Client: The target is a bacterial CMP/dCMP-type deaminase domain-containing protein: MIYMNQEIKEKLMRLAMKEAAKATKRGNPPFGAVLTDMDGNLIAKDYNTTNSKTDPTAHAQMNLIRQVTKKLKSQNLSDYCLVSNAQDCSMCFDAAIKANIKNFIFGYAEDHTLTPKITVFEMNERCEQKANIETGILKEECQKQIEEARKIVK

The starting antibody Fv is: VH: EVQLVQSGAEVKKPGESLKISCKGSGYSFTNYQIGWVRQMPGKGLEWMGIINPYSGRTRYSPSFQGQVTISADKSITTAYLQWSSLKASDTAMYYCARYAPFYDEESTPLWGQGTLVTVSS VL: DIVMTQTPLSSPVTLGQPASISCRSSQSLELILRGSGLSWLQQRPGQPPRLLIYEASKRASGVPDRFSGSGAGTDFTLKISRVEAEDVGVYYCMQSKGYPITFGGGTKVEIK

The predicted pose of the binder on its target:
């Protein structure tokens, strides 16, 4: 269960947005993520490197999971919450589920920009153990950030 | 200014109950966890436990689990440490400390001034 | 529990001379984000503890630069480059990587 108030969730989302800005500055899609414990203590952060690494799987969430599992020498991230400025794509959500992440916070969670167009909500409905998914944290700010960055990064 | 102000010294007899307080001011109380630390006379520091004042969730050191109760009242920005039945061995200085949940410039922990508890016949 | 072992127990020092305090942990204190979950506290006689160093090497606000922290993994050091009379007290290392939070046994710094 997430033990964070709205102010803490917004501060964490701003950190995810700061990672997204790093991605844009380096020519990547504008996506960033942070990992926290359930009380909101920051554990790790990362950003999208798909263009800079020529790797279609190098999403912010993928990079973050790989970083943390390697450092902790553990595949199990069940004690953590994943905070992203945008809804996870199907690859990232499945990867997070495989790492036992059960708690997700998204900023801008609209599905019309996903490729493939498979939502975390559709995937979560099919799971035996459902993840806790919260959306809309700084939604308008995240949307604006993504839209502005897409003008610069194709 | 950020402050943790603890309740005054207590002189008690074994078997009595006690609740001491730690009032936080100058910051958003529910954004930070409050821990309690015991220091027995002439001894070092012992972490007793911590509370998330937003949720009320506590974690206790194994040595103190079941020995004390940590609680908070966010409406008055106050954390509490409580004994149901004091022992002479509870004679000590008790500190509250504030822990930041974020990786930022803010130094942590921030300490209260201490509450001396004396338990004697 | 992460055990914190602090040496020496007592450090009598001539005014103006350096002091060095060692802290070892039973497990690595490395955090995923840069730094270590290791702090140094000072407790002057009759006063509450005071934060000196956090993340192994970062000085807290208002702490003089004669205090420095170093180390990584399981081995950490606090140095006082020139001990002053106001530095008398007990120094503790504290780990905040894991619960329960644990302290070293303390090092008493005194003027000889």
């Amino acid at each position: 269960m997430i033990y964070m108030n709205q102010e803490i969730k917004e501060k964490l989302m701003r950190l995810a947005m700061k990672e997204a800005a790093k991605a844009t500055k380096r020519g990547n899609p504008p996506f960033g993520a942070v990992l926290t414990d359930m009380d909101g203590n920051l554990i790790a952060k990362d950003y999208n490197t798909t263009n800079s690494k020529t790797d279609p799987t190098a999403h912010a969430q993928m990079n973050l999971i790989r970083q943390v599992t390697k450092k902790l020498k553990s595949q199990n991230l069940s004690d953590y919450c994943l905070v992203s400025n945008a809804q996870d794509c199907s690859m990232c959500f499945d990867a997070a589920i495989k790492a036992n992440i059960k708690n997700f916070i998204f900023g801008y969670a609209e599905d019309h920009t996903l490729t493939p167009k498979i939502t975390v909500f559709e995937m979560n409905e099919r799971c035996e153990q459902k993840a806790n998914i919260e959306t809309g944290i700084l939604k308008e700010e995240c949307q604006k950030q993504i839209e502005e960055a897409r003008k610069i990064v194709k | 200014e950020v402050q943790l102000v603890q309740s005054g010294a207590e002189v008690k007899k074994p078997g009595e109950s006690l609740k001491i307080s730690c009032k936080g001011s100058g910051y958003s109380f529910t954004n930070y966890q409050i821990g309690w630390v015991r220091q027995m006379p002439g001894k070092g520091l012992e972490w007793m436990g911590i509370i998330n004042p937003y949720s009320g969730r506590t974690r206790y050191s194994p040595s103190f689990q079941g020995q004390v109760t940590i609680s908070a009242d966010k409406s008055i920005t106050t954390a509490y440490l409580q004994w149901s039945s004091l022992k002479a061995s509870d004679t000590a200085m008790y500190y509250c400390a504030r822990y930041a949940p974020f990786y930022d410039e803010e130094s942590t922990p921030l300490w209260g001034q201490g509450t001396l508890v004396t338990v004697s016949s | 529990d992460i055990v914190m072992t602090q040496t020496p127990l007592s450090s009598p020092v001539t005014l103006g001379q350096p002091a060095s305090i060692s802290c070892r942990s039973s497990q690595s204190l490395e955090l995923i984000l840069r730094g270590s979950g290791l702090s140094w506290l000072q407790q002057r006689p009759g006063q509450p503890p005071r934060l000196l160093i956090y993340e192994a090497s970062k000085r807290a606000s208002g702490v003089p630069d004669r205090f420095s922290g170093s180390g990584a993994g399981t081995d950490f050091t606090l140095k006082i480059s020139r001990v002053e009379a106001e530095d008398v007290g007990v120094y503790y290392c504290m780990q905040s990587k894991g619960y329960p939070i644990t302290f070293g046994g303390g090092t008493k710094v005194e003027i000889k």

Consultant: All the structures and binding effects we discuss are computed rather than measured.

Client: Numbering sequentially along the heavy chain (HC), light chain (LC) and target, the first design combines HC p.Tyr54Arg and LC p.Ile32Thr. The CDR-H2 tyrosine rests against target Tyr3, Met4 and Asn5, the CDR-L1 isoleucine against target Ala44, Val68, Lys71 and Leu72. What affinity change is expected?

Consultant: A large decrease, with no reliable bound structure. Both replacements put more polar groups at packing sites, so either could be responsible. The starting antibody remains our template.

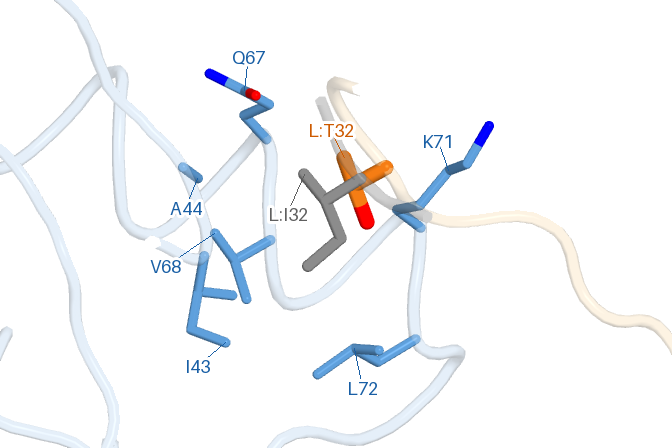
LC p.Ile32Thr, overlaid on the earlier pose near target Val68, Lys71 and Leu72, with the old side chain gray, the new orange and the target blue. Dashes in these pictures mark polar contacts in a single prediction; a bond that most other predictions lack is treated as absent in the text.

Client: Next come HC p.Ser55Ala, where serine touches target Tyr3, and LC p.Leu33Ile, where leucine lies along target Leu42 to Lys45. Is predicted affinity enhanced?

Consultant: Yes, enhanced, and this becomes the template. Both new residues keep the same partners, so contacts don't explain the gain. Beta-branched isoleucine may suit the target strand, or alanine the aromatic ring.

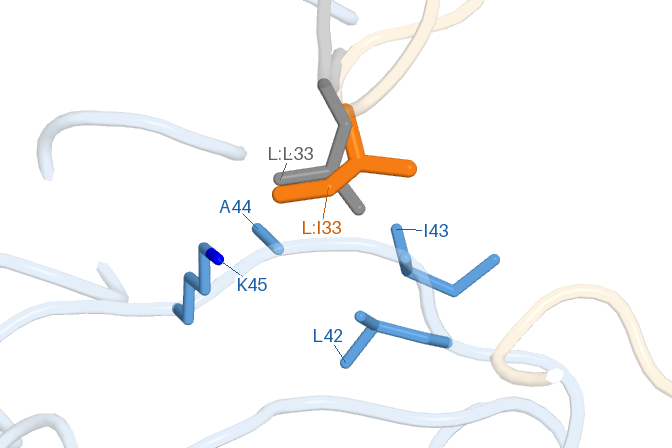
LC p.Leu33Ile beside target Leu42, Ile43, Ala44 and Lys45.

Client: Take HC p.Tyr54Phe with LC p.Ile32Arg. The tyrosine meets target Tyr3 to Asn5, the isoleucine the target helix at Val68, Lys71 and Leu72. Might this bind more poorly?

Consultant: Yes, far poorer binding is expected, and no dependable pose emerges. Arginine plausibly fits badly on a hydrophobic patch beside a lysine, though its effect isn't isolated.

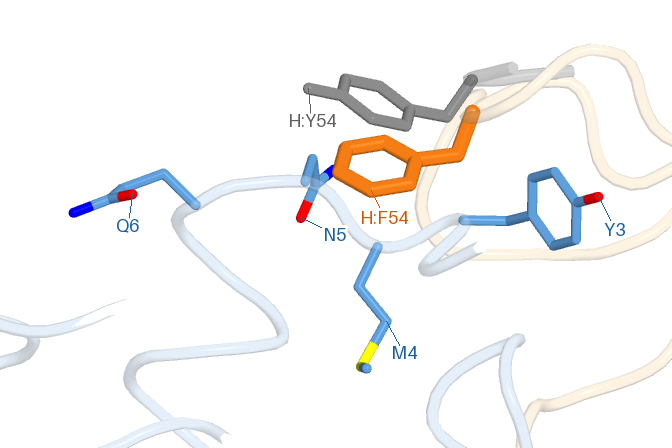
HC p.Tyr54Phe, overlaid on the earlier pose near target Tyr3, Met4 and Asn5.

Client: HC Asn52 hydrogen-bonds to target Asp39 and the Tyr3 backbone, while HC Arg57 leans on Tyr3 and forms a salt bridge with Asp39. Is binding lower or higher after HC p.Asn52Val and p.Arg57Tyr?

Consultant: Much lower, by prediction. The antibody can't be placed with confidence, probably because the target carboxylate loses both polar partners together.

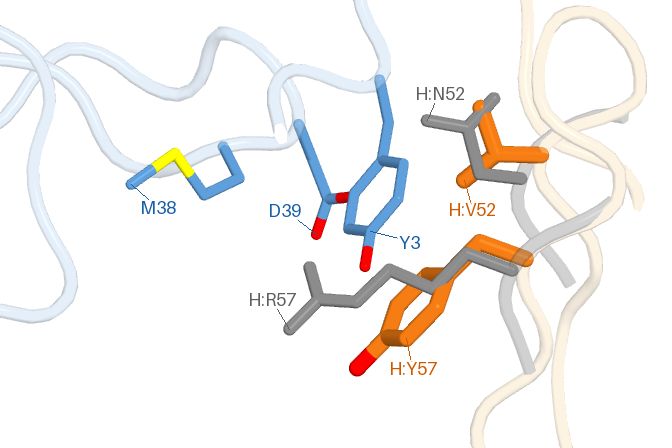
HC p.Asn52Val and p.Arg57Tyr near target Tyr3 and Asp39.

Client: HC Pro53, in CDR-H2, has no consistent target contact. Does HC p.Pro53Thr bind more tightly than the template?

Consultant: Yes, more tightly in the model, so it carries forward. Threonine makes no lasting contact either, but the HC Thr30 backbone gains a hydrogen bond to target Asn5. Removing proline's constraint may let neighboring loops settle better.

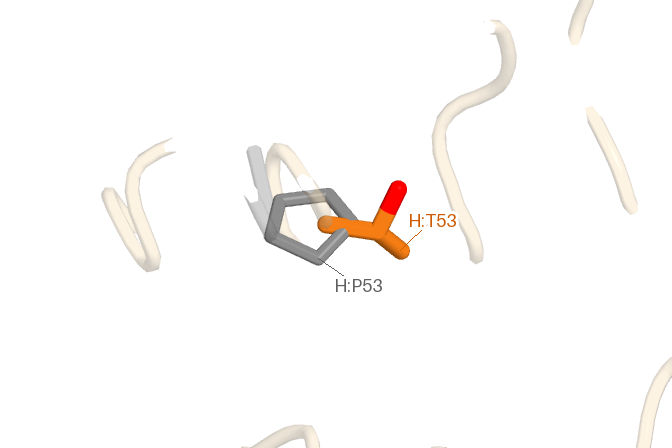
HC p.Pro53Thr, with no target residue close enough to draw.

Client: Now HC p.Phe102Lys with LC p.Arg34Gly. The CDR-H3 phenylalanine touches target Asn41, and its backbone hydrogen-bonds to Asn41 and Leu42; the arginine has no steady partner. Keep or drop?

Consultant: Keep it as the template; predicted binding improves. HC Lys102 retains only the Asn41 contacts. LC Ile32 leaves target Ala44, but the backbones of LC Ile32 and Ile33 gain hydrogen bonds to target Lys71 and Ile43, respectively. Glycine may let CDR-L1 reseat, though either replacement could supply the benefit.

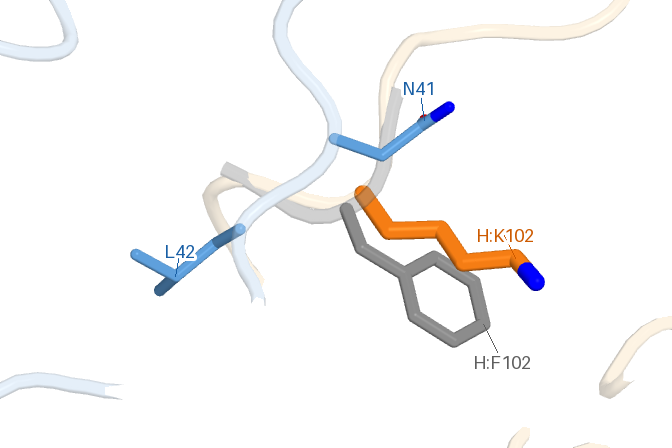
HC p.Phe102Lys beside target Asn41 and Leu42.

Client: LC Gly37, also in CDR-L1, doesn't consistently reach the target. What affinity change is expected for LC p.Gly37Ala?

Consultant: None to speak of. Alanine finds no partner either, so its methyl group seems merely tolerated. The template keeps glycine.

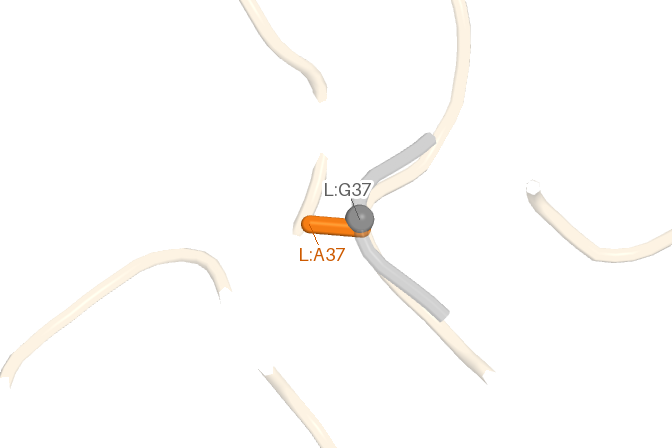
LC p.Gly37Ala, with no target residue within drawing range.

Client: In CDR-H1, HC Ser28 grazes target Glu7, while HC Asn31 touches Glu7 and hydrogen-bonds to it and Asn5. Do HC p.Ser28Lys and p.Asn31Val enhance affinity?

Consultant: No, predicted affinity is diminished. Lysine forms a salt bridge with Glu7 and valine still touches it, but the asparagine's hydrogen bonds vanish, as does the HC Thr30 backbone bond to target Asn5. The charge pair apparently can't repay that loss.

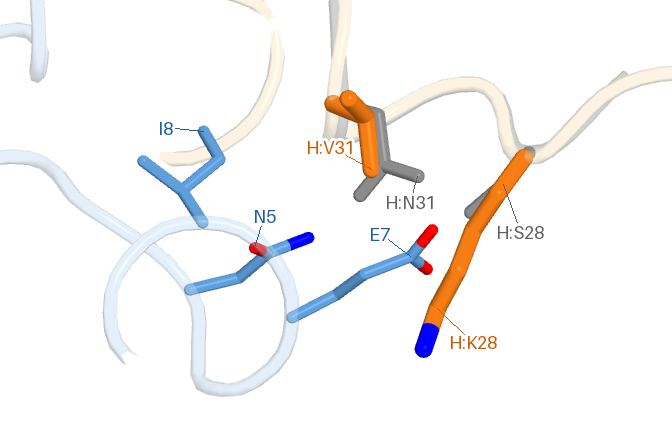
HC p.Ser28Lys and p.Asn31Val near target Asn5, Glu7 and Ile8.

Client: HC Tyr103 lies against the target helix at Ile8, Lys11 and Leu12; LC Tyr99, in CDR-L3, brushes target Asn41. Might HC p.Tyr103Glu with LC p.Tyr99Trp bind more poorly?

Consultant: Yes, poorer binding is expected. Glutamate reaches only Lys11, and tryptophan has no stable contact. Losing the ring's cover over hydrophobic Ile8 and Leu12 is the likelier cause.

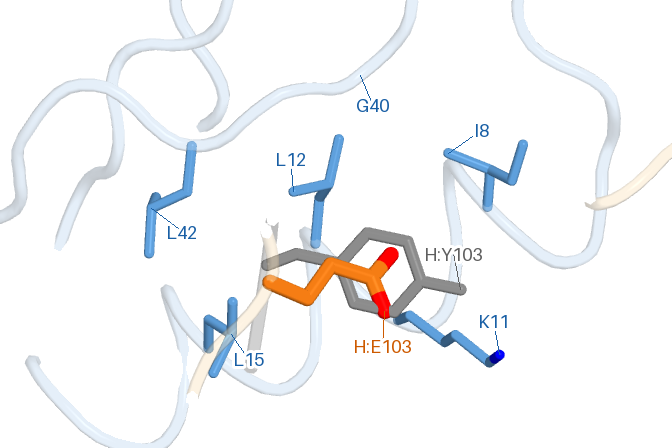
HC p.Tyr103Glu beside target Ile8, Lys11 and Leu12.

Client: HC Arg57 engages target Tyr3 and Asp39, and LC Ile32 now nestles among target Ile43, Lys71 and Leu72. Is binding lower or higher after HC p.Arg57Ile and LC p.Ile32Tyr?

Consultant: Far lower, as modelled. Neither new residue holds the target, and LC Ile33 loses its backbone bond to target Ile43 and its packing against Ala44 and Lys45. Lost charge, excess bulk or both may disturb the pose.

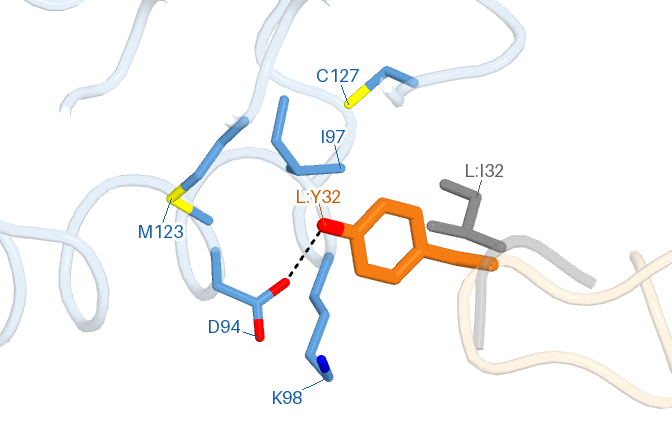
LC p.Ile32Tyr, with the old binder overlaid on the new pose near target Asp94, Ile97 and Lys98.

Client: Consider HC p.Tyr54Phe with HC p.Pro101Val. The tyrosine covers target Tyr3 to Asn5; the CDR-H3 proline skims target Ile8 and Asp39 to Asn41. Does this design bind more tightly?

Consultant: No, about as tightly by prediction, so the template stands. Phenylalanine keeps the same partners, and valine rests on target Gly40 and Asn41. The hydroxyl looks dispensable, which points to LC p.Ile32Arg as the trouble in the earlier pairing.

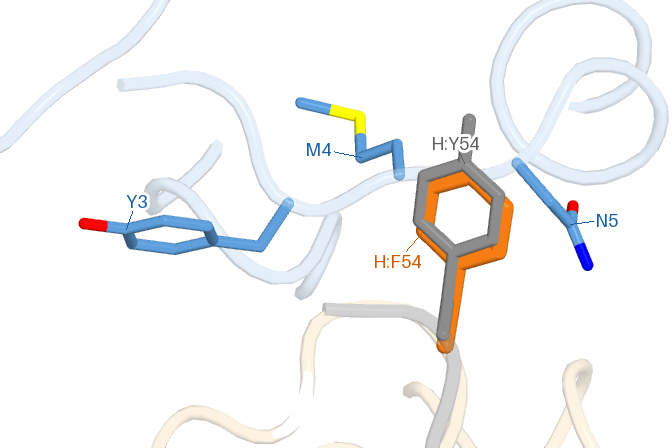
HC p.Tyr54Phe against target Tyr3, Met4 and Asn5.

Client: HC p.Asn52Ile changes the residue hydrogen-bonded to target Tyr3 and Asp39, and LC p.Tyr99Phe one that just reaches target Asn41. Would you keep the pair?

Consultant: Drop it; predicted binding suffers greatly. Isoleucine touches Asp39 without hydrogen bonding, phenylalanine has no regular contact, and HC Tyr54 loses target Tyr3. A nonpolar group against a carboxylate is probably costly.

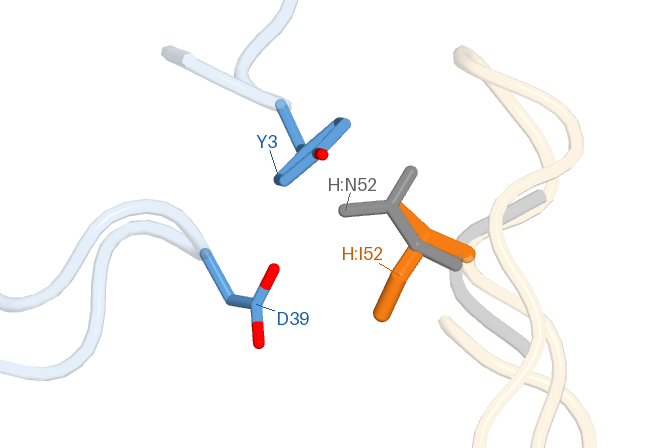
HC p.Asn52Ile near target Tyr3 and Asp39.

Client: Next are HC p.Arg57Lys, where arginine meets target Tyr3 and Asp39, and LC p.Ile32Val, where isoleucine meets target Ile43, Lys71 and Leu72. What is the expected affinity change?

Consultant: Essentially none, and the template stays. Valine preserves isoleucine's contacts. Lysine keeps Tyr3 but lacks the salt bridge, while HC Gln33 now touches target Asp39. A nearby positive charge may be enough.

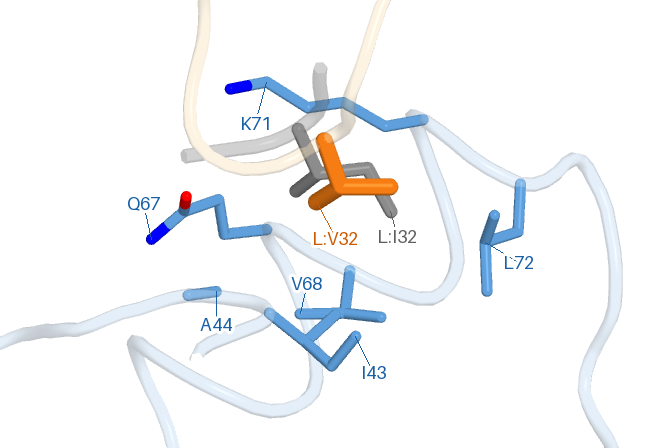
LC p.Ile32Val among target Ile43, Lys71 and Leu72.

Client: HC Arg59 grazes target Asp39, and HC Lys102 holds target Asn41 through packing and a backbone hydrogen bond. Do HC p.Arg59Tyr and p.Lys102Tyr enhance affinity?

Consultant: No, computed affinity is diminished. HC Tyr59 has no steady partner. HC Tyr102 pairs backbones with target Leu42 and shifts onto Ile8 and Lys11, while HC Tyr103 loses target Ile8 and Leu12. The adjacent rings may compete for one helix, though losing the arginine could also matter.

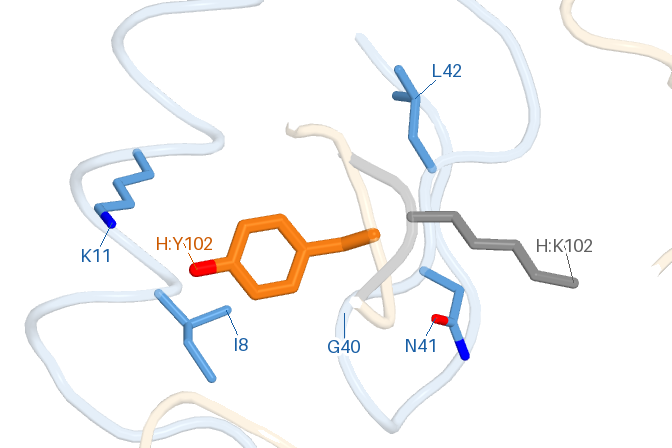
HC p.Lys102Tyr near target Ile8, Lys11, Asn41 and Leu42.

Client: HC p.Asn52Gly comes alone, at the asparagine linking target Tyr3 and Asp39. Might it bind more poorly?

Consultant: Yes, poorer binding is expected. Glycine makes no lasting contact, and HC Tyr54 again loses target Tyr3. This isolates the asparagine, which seems both to supply hydrogen bonds and to position its aromatic neighbor.

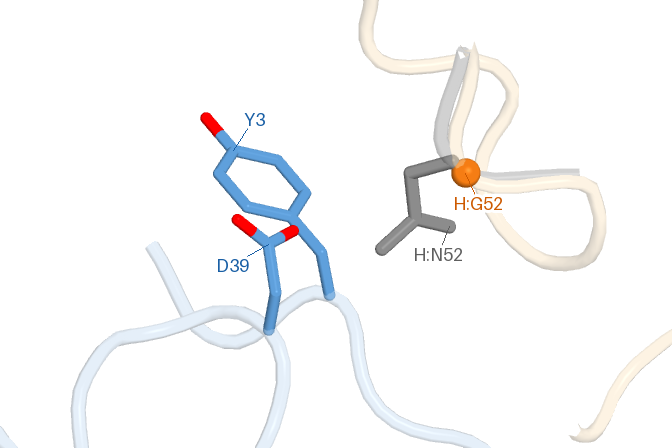
HC p.Asn52Gly beside target Tyr3 and Asp39.

Client: HC Arg57 contacts target Tyr3 and Asp39, and HC Pro101 lightly meets target Ile8 and Asp39 to Asn41. Is binding lower or higher after HC p.Arg57Leu and p.Pro101Gly?

Consultant: Much lower in the prediction. Leucine keeps Tyr3, glycine only brushes Asn41, and HC Gln33 picks up target Asp39. Lysine had the same contacts as leucine without the penalty, so charge may be the difference, although glycine could also loosen CDR-H3.

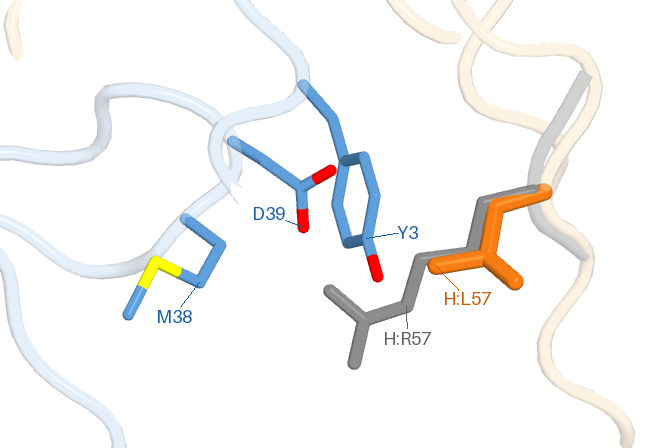
HC p.Arg57Leu near target Tyr3, Met38 and Asp39.

Client: Which design is best overall?

Consultant: The template carrying HC p.Pro53Thr, p.Ser55Ala and p.Phe102Lys with LC p.Leu33Ile and p.Arg34Gly. It is predicted to bind far better than the start, with a confidently modelled interface. Its sequence is: VH: EVQLVQSGAEVKKPGESLKISCKGSGYSFTNYQIGWVRQMPGKGLEWMGIINTYAGRTRYSPSFQGQVTISADKSITTAYLQWSSLKASDTAMYYCARYAPKYDEESTPLWGQGTLVTVSS VL: DIVMTQTPLSSPVTLGQPASISCRSSQSLELIIGGSGLSWLQQRPGQPPRLLIYEASKRASGVPDRFSGSGAGTDFTLKISRVEAEDVGVYYCMQSKGYPITFGGGTKVEIK

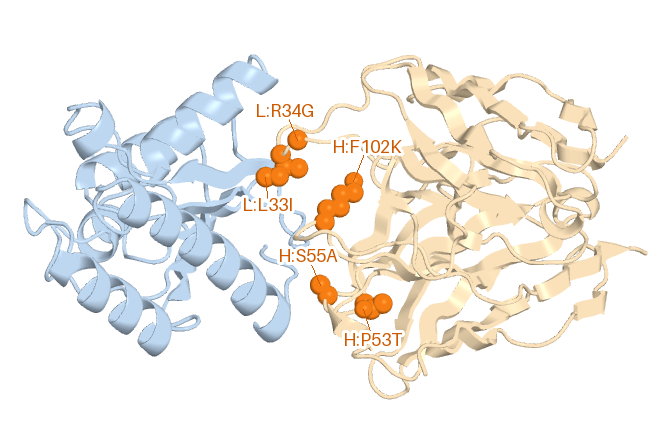
The final complex, with the target pale blue, the binder pale orange and the changed side chains as orange spheres.

Client: What does this target want from a binder?

Consultant: The predictions favor hydrogen-bonding side chains at HC Thr30 and Asn31 for target Asn5 and Glu7, and especially at HC Asn52 for target Asp39 and the Tyr3 backbone, with a positive residue at HC 57. They favor aromatic rings at HC 54, over target Tyr3 to Asn5, and HC 103, on the helix bearing Ile8 and Leu12. Compact aliphatic side chains suit LC 32 and 33, against target Lys71, Leu72 and the strand around Ile43.

Loop residues outside the contacts matter too: threonine is favored over proline at HC 53, and LC Gly34 with HC Lys102 as a pair. The predictions argue against removing HC Asn52 and, less certainly because those replacements come paired, against valine at HC 31, a neutral HC 57, tyrosine at HC 102, an acidic HC 103, and polar or bulky residues at LC 32.